# Fitting a minibinder to a Prevotella DUF3836 protein

A methionine sits on a strand of the target, offering both a flexible, hydrophobic side chain and a backbone that another strand can pair with. The target is a DUF3836 domain-containing protein from an unclassified Prevotella, and its partner is an 80-residue minibinder.

Target sequence: MNTIITVSTIMSMYMNLVTDVTNTNYCYNAEIDNGRVMAMTVYNNHGESLEAKVKHEYLYDSEDRLVRKETLKWNSLTASWEKYSCLDYSYVDGSYTVEKMMWDNTRNEYAEAGEYSHYTVLLDNVLAVNSFKMDSRTGEYVEAERILVMNIHGDNLIADTM

Starting binder: GRELVFELDDGAEIIADLEEYDGKLRLTLYIDDNGEKTKKLEKEIDESSARIADEDDEPASGNSLIIRDNQDEIISALLN

Predicted starting complex, target first:
């Protein structure tokens, strides 16, 4: 099975976050529906109080693969969650792509940033990550950066994509 | 220097040895398969071309070795 980001991947991430006894700066709460993490709220931990910081909302396809992670930021002045960004996931055999979009308050829509990353699973602990940017002259994506990631603990998790 | 060990599902290990000197890194990669250690690559790279990301830098990532240069050669060495 090619590595994909699933309901189980997100649940494991959540469980790792809430069981990490060394993290005293943040608290996490998940909204779970039928074994799926639908949302995770991150709070700043002030000791005797919690302050809302960000909320991640997760969308899965019919095969339980993650297809969108939306990030909302808490606005304490208005006491409301505001759209900030989303990550869109697409899967191809043995790889996946992640496109980041930013909320455009003027247009009331997500706008393409002209950037995406392609993740190829090479071995259990080894990922090739290729980042692409749209060339404004041609309108075509060109490779901007290539990195190789080796994960010591066998997790295929890169914090910026989850 | 630092030595990082990446355990694969079949019990084999990738061993990355990073030796820092004079603004450079010597990266040595081994595969240890059931006690048989084979050197796959030894390469001198710029100090800025590799980074270890740990829980202090990225709390959700765990420990990772991130390499920004010579990726094709390293991939080829690990796979073949």
């Amino acid at each position: 099975m090619n590595t994909i980001i699933t309901v189980s991947t997100i649940m494991s991430m959540y469980m790792n976050l809430v069981t990490d006894v060394t993290n005293t700066n943040y608290c996490y709460n998940a909204e779970i529906d039928n074994g799926r993490v639908m949302a995770m709220t991150v709070y700043n931990n002030h000791g005797e109080s919690l302050e809302a910081k960000v909320k991640h909302e997760y969308l899965y396809d019919s095969e339980d693969r993650l297809v969108r992670k939306e990030t909302l930021k808490w606005n304490s002045l208005t006491a409301s969650w505001e759209k900030y960004s989303c990550l869109d996931y697409s899967y191809v055999d043995g790889s996946y792509t992640v496109e980041k979009m930013m909320w455009d308050n003027t247009r009331n829509e997500y706008a393409e940033a002209g950037e995406y990353s392609h993740y190829t699973v090479l071995l259990d602990n080894v990922l090739a990550v290729n980042s692409f940017k749209m060339d404004s002259r041609t309108g075509e994506y060109v490779e901007a950066e290539r990195i190789l990631v080796m994960n010591i603990h066998g997790d295929n998790l890169i914090a910026d994509t989850m | 220097g630092r030595e990082l060990v990446f355990e694969l599902d079949d019990g084999a290990e990738i061993i990355a040895d990073l030796e820092e000197y004079d603004g450079k890194l010597r990266l040595t990669l081994y595969i240890d398969d059931n006690g048989e250690k084979t050197k796959k690559l030894e390469k001198e790279i710029d100090e800025s071309s590799a980074r270890i990301a740990d829980e202090d830098d990225e709390p959700a990532s765990g420990n990772s070795l991130i390499i920004r240069d010579n990726q094709d050669e390293i991939i080829s060495a690990l796979l073949n």

The binder's sixth strand pairs with that methionine, M150, and with target L148, while its first strand and its helix lie against neighboring residues. All structures and changes in binding here come from computation, not experiment. Each round makes swaps in the template, the best binder so far.

## Round 1: F6V, L8Y and I67M

In the first strand, F6 rests against target M150, N151 and I152, and L8 grazes target D124. I67, in the sixth, pairs with target L148. Predicted affinity is lower after the swaps. The variant has no reliably modelled position, so the cause remains open.

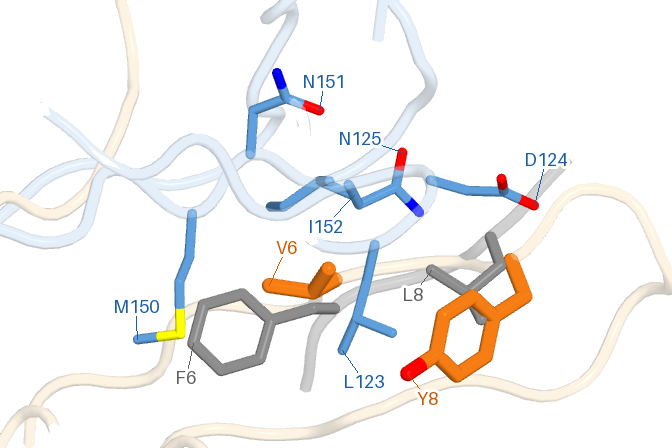
F6V and L8Y near target D124, M150 and I152, with old side chains gray, new ones orange and target residues blue. Dashes in these pictures mark polar contacts in a single prediction; the text follows the consensus of the predictions, so the two can differ.

## Round 2: N63S and L78I

Loop residue N63 bonds backbone to backbone with target I152, and helix residue L78 just reaches target M150. The pair is computed to be strongly unfavorable. No dependable complex emerges, although β-branched isoleucine may suit the helix less well than leucine.

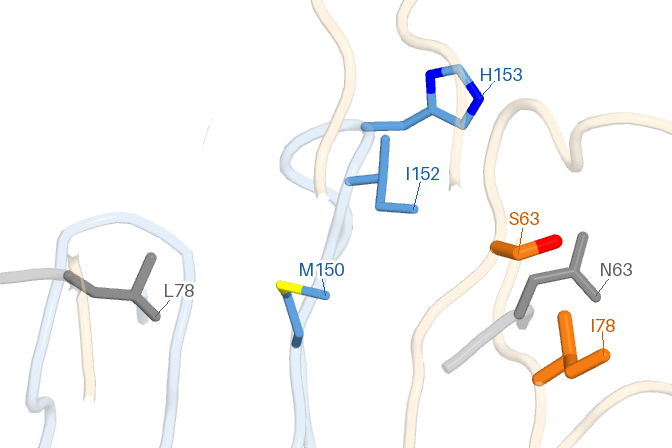
N63S and L78I with target M150, I152 and H153.

## Round 3: L4K and D72L

First-strand L4 brushes target I152, while D72 in the helix forms a salt bridge with target R146. Predicted affinity decreases sharply, and the binder cannot be placed with confidence. A charge beside hydrophobic I152 may be costly, but neither swap is tested alone.

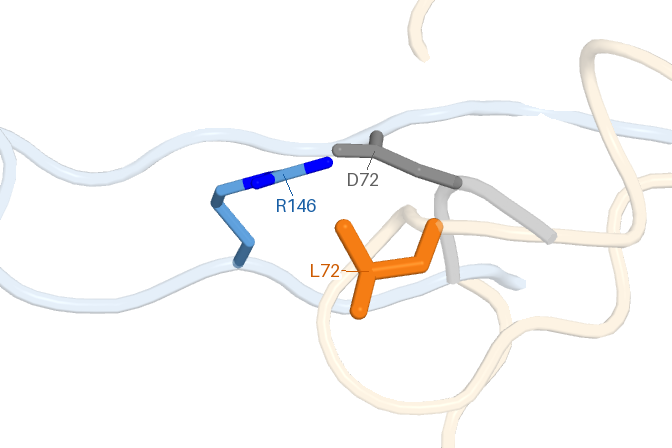
D72L laid onto the earlier pose, beside target R146.

## Round 4: D9E

Loop residue D9 hydrogen-bonds through its backbone to target D124, despite their like charges. The swap is predicted to be harmless but brings no gain, so the template stays. Glutamate keeps both the bond and the charge, which probably explains the tie.

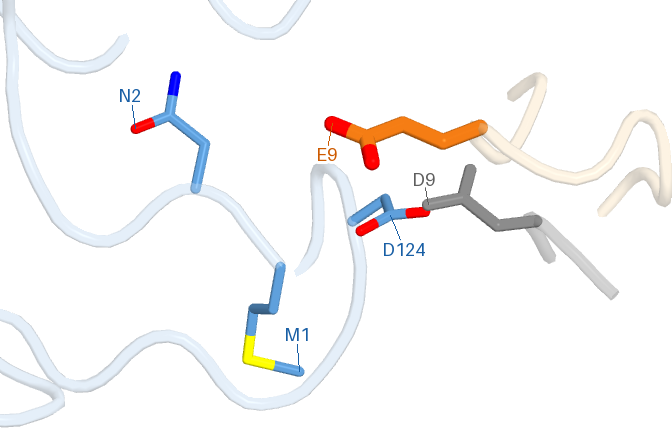
D9E with target M1, N2 and D124.

## Round 5: E7Y and L79M

The backbone of first-strand E7 bonds to target N125, and helix residue L79 leans on target L123. Predicted affinity is essentially unchanged, and neither swap is kept. Y7 preserves the backbone bond, while M79 touches target L122 and L123, apparently an adequate hydrophobic substitute.

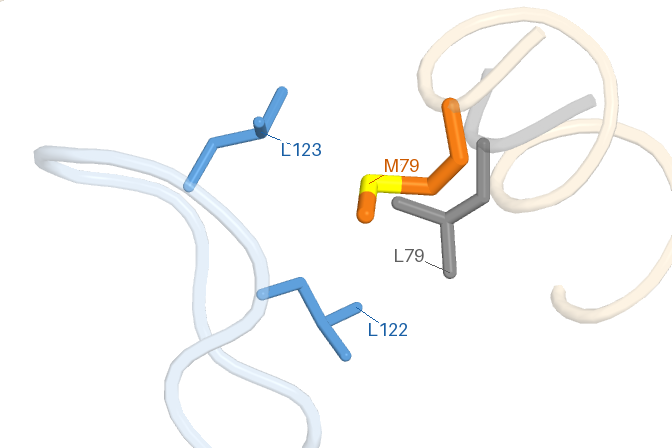
L79M with target L122 and L123.

## Round 6: Q71K and L79V

Both swaps lie in the helix, where Q71 bonds to the backbone of target R146 and touches I147, and L79 meets target L123. Together they are predicted to be very harmful. No trustworthy pose shows why, though valine's short reach and weak helix preference may contribute.

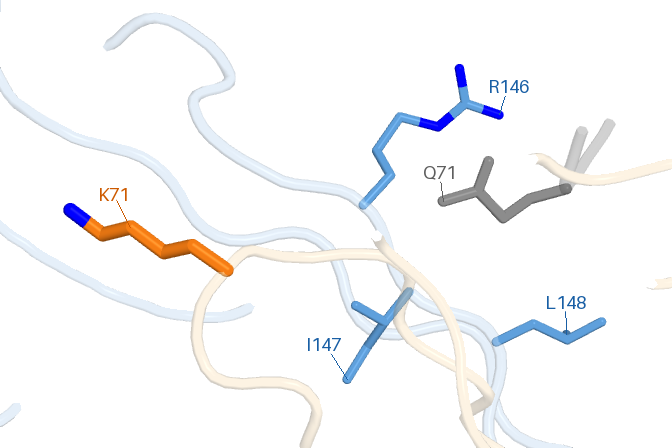
Q71K laid onto the earlier pose, with target R146, I147 and L148.

## Round 7: A60G and Q71R

Loop residue A60 lightly contacts target L17, and Q71 lies against target R146 and I147. Predicted affinity increases, and both swaps enter the template.

R71 hydrogen-bonds to target N130 and the backbones of V129 and I147, and lies along R146 through L148. Its long, branched donor group plausibly outweighs the nearby positive charge of target R146 and the loss of binder D72's salt bridge. G60 makes only glancing contacts but may help the loop bend.

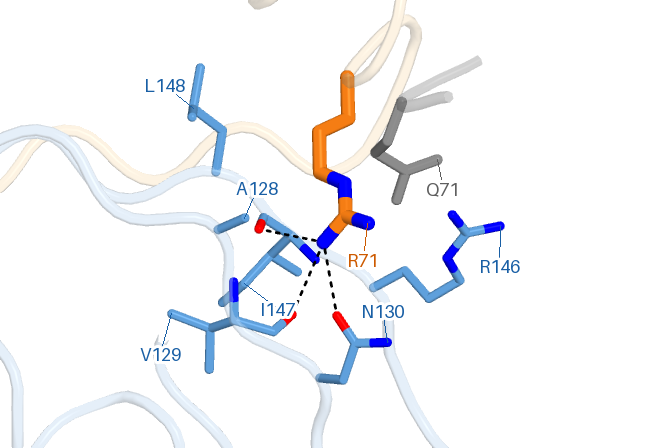
Q71R with target V129, N130 and R146 through L148.

## Round 8: I67Y and L78V

I67 sits against target L148 in the strand pairing, while L78 skims target V126 and M150. Predicted affinity is far lower, with no credible docked arrangement. Tyrosine could crowd the pairing, or valine could weaken the helix.

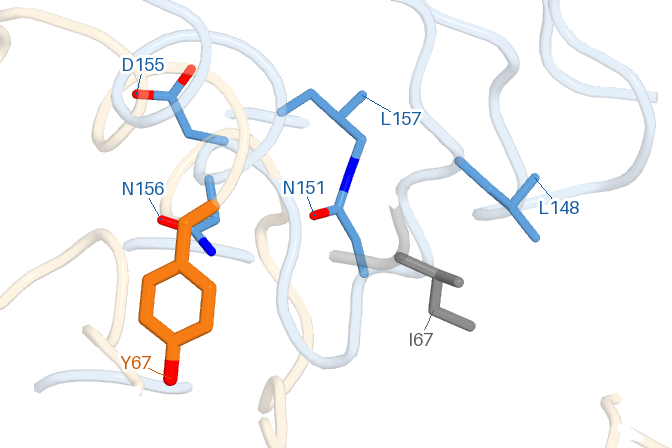
I67Y laid onto the earlier pose, near target L148, N151 and L157.

## Round 9: R51K, P59F and L65V

Fifth-strand R51 has no stable target contact. Loop residue P59 touches target Y26 and V42 and bonds to H56, and sixth-strand L65 pairs with target M150. The combination is computed to be unfavorable.

The binder shifts, placing F59 against target V129, S131 and I147. V65 keeps its backbone bond but stops packing against M150. The new contacts apparently do not repay those given up.

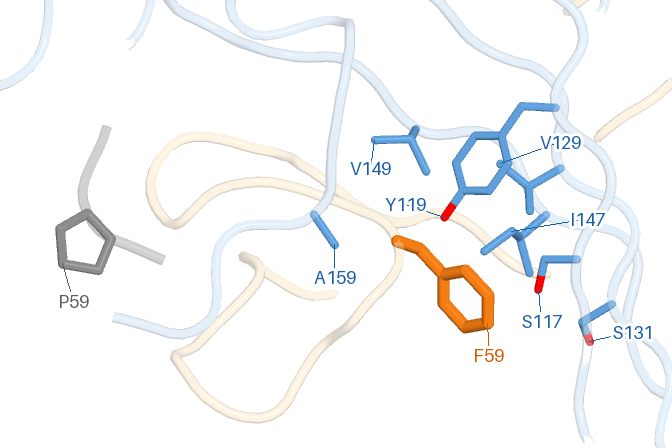
P59F with the old binder laid onto the new pose, near target V129, S131 and I147.

## Round 10: L29F and N63E

L29, in the third strand, makes no lasting contact, and N63 pairs with target I152. Predicted affinity is higher, so both swaps carry forward.

F29 reaches target M150, E63 keeps the backbone pairing, and binder D72 regains its salt bridge, although some contacts with target I147 go. Aromatic rings pack well against methionine, making F29 a plausible but unproven contributor.

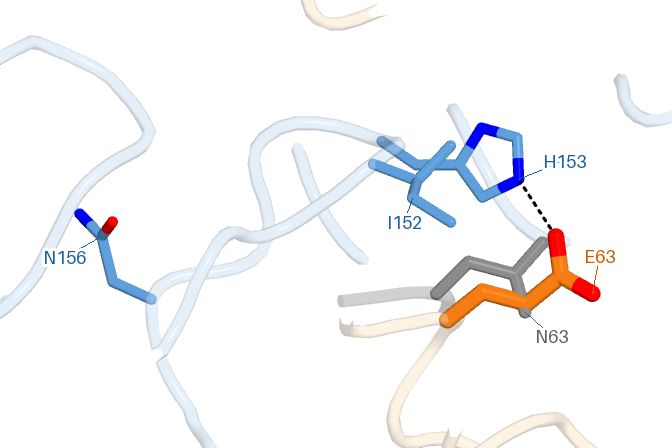
N63E with target I152, H153 and N156.

## Round 11: F6I, E7D and L8K

F6 covers target M150 through I152, E7 bonds to target N125, and L8 grazes target D124. This set is predicted to be harmful.

I6 retains only M150, D7 touches target L123 but brings its charge near D124, and K8 finds no steady partner. Binder D9 also loses its backbone bond. Repulsion and lost hydrogen bonds probably loosen this edge.

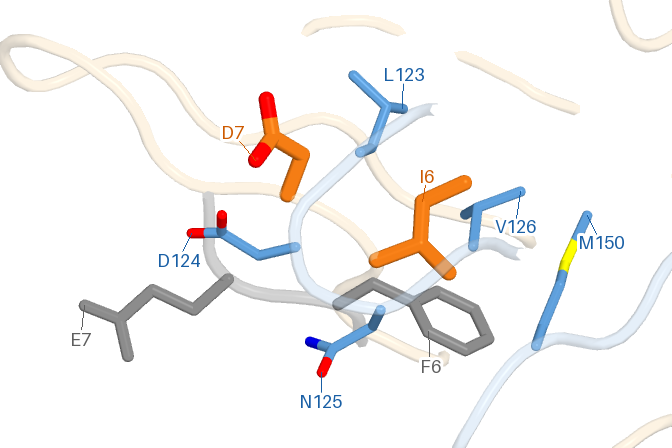
F6I and E7D with the old binder laid onto the new pose, near target L123, D124 and M150.

## Round 12: E58I and L65M

Loop residue E58 faintly contacts target A159 and D160, while L65 lies against target M150. Predicted affinity decreases greatly.

I58 has no steady partner, and M65 keeps only the backbone bond. Binder E55 and D56 lose their hydrogen bonds to target Y28 and Y26, respectively, suggesting that the loop is unseated.

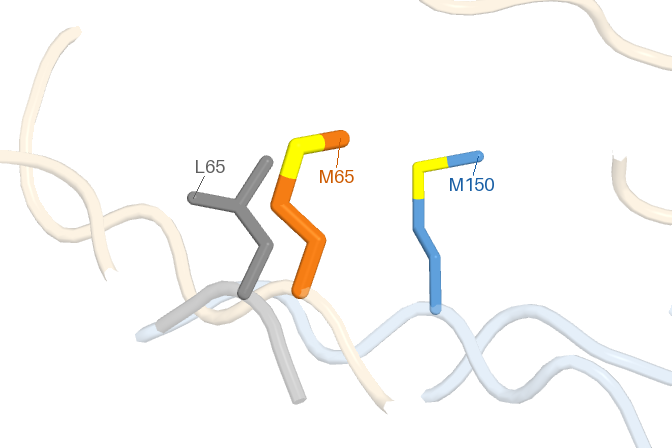
L65M beside target M150.

## Round 13: F6S, E7N and E63N

F6 spans target M150 through I152, E7 bonds to target N125, and E63, here reverting to asparagine, pairs with target I152. The swaps are computed to be favorable and give a new template.

S6 hydrogen-bonds to target N125 and the N151 backbone while still touching M150. Binder N7 and V5 gain backbone bonds to target H153. A small polar residue may let the first strand settle closer, offsetting the loss of D72's salt bridge and of F29 and L65 packing against M150. No swap can take sole credit.

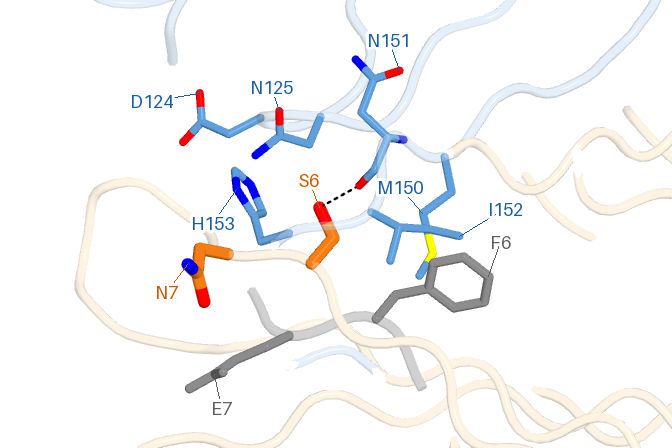
F6S and E7N with target N125, M150, N151 and H153.

## Round 14: E13K

E13, in the second strand, has no persistent contact with the target. Reversing its charge increases predicted affinity, and K13 joins the template. Lysine finds no steady partner either, and binder S6 loses its bond to target N125, so the contacts do not explain the gain.

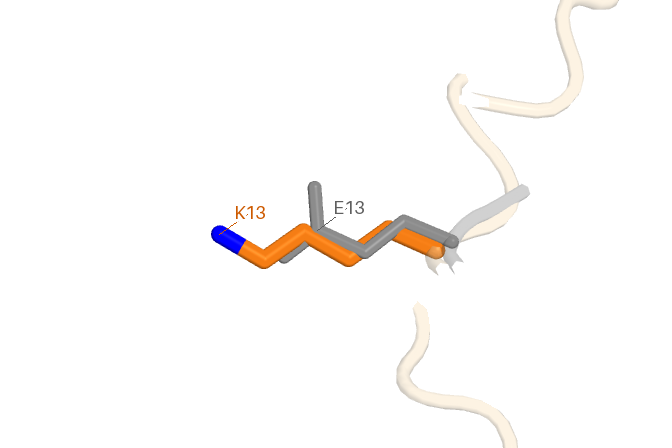
E13K, with no target residue near enough to draw.

## Round 15: P59T

P59 nestles against target V42 and K53, and its backbone bonds to target H56. Predicted affinity is much lower with threonine, which keeps none of these contacts. Proline's rigid ring probably shapes the loop for this patch, consistent with phenylalanine also leaving it in round 9.

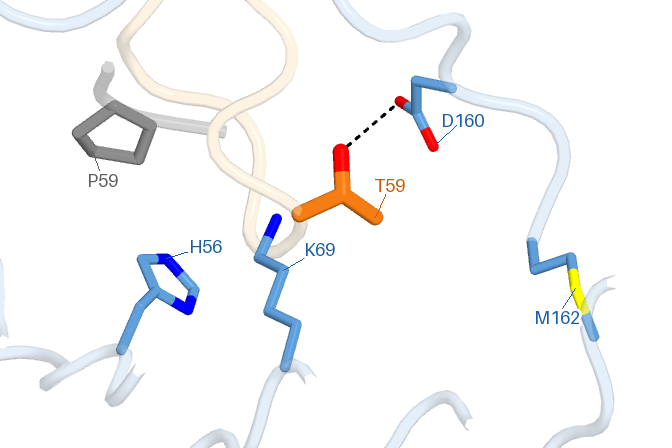
P59T with the old binder laid onto the new pose, near target H56, K69, D160 and M162.

## What this target wants

The best design comes from round 14 and carries F6S, E7N, E13K, L29F, A60G and Q71R. Its predicted affinity is far higher than the starting binder's, and its interface is modelled with confidence.

Final binder: GRELVSNLDDGAKIIADLEEYDGKLRLTFYIDDNGEKTKKLEKEIDESSARIADEDDEPGSGNSLIIRDNRDEIISALLN

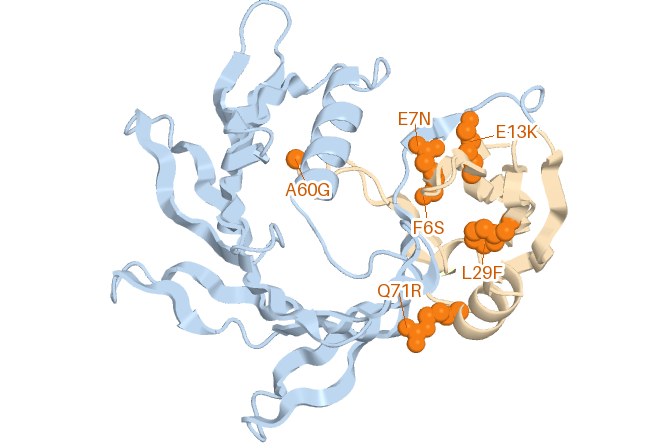
The final complex, with the target pale blue, the binder pale orange and side chains changed from the start as orange spheres.

The predictions favor extensive backbone pairing: binder N63, L65 and I67 with target I152, M150 and L148, and the first strand along target H153 through N156. Small, polar S6 and neutral N7 suit that arrangement together. Hydrophobic binder I67, I74, I75 and L79 cover target L148, L122 and L123, with methionine apparently tolerated at 79. The models also favor arginine at binder position 71 for hydrogen bonding, lysine over glutamate at 13, and proline at 59.

The clearest swap to avoid is replacing that proline. With less certainty, because they come in combinations, the predictions also disfavor aspartate at binder position 7 near target D124, replacements for L65 or I67, and β-branched side chains at helix positions 78 and 79.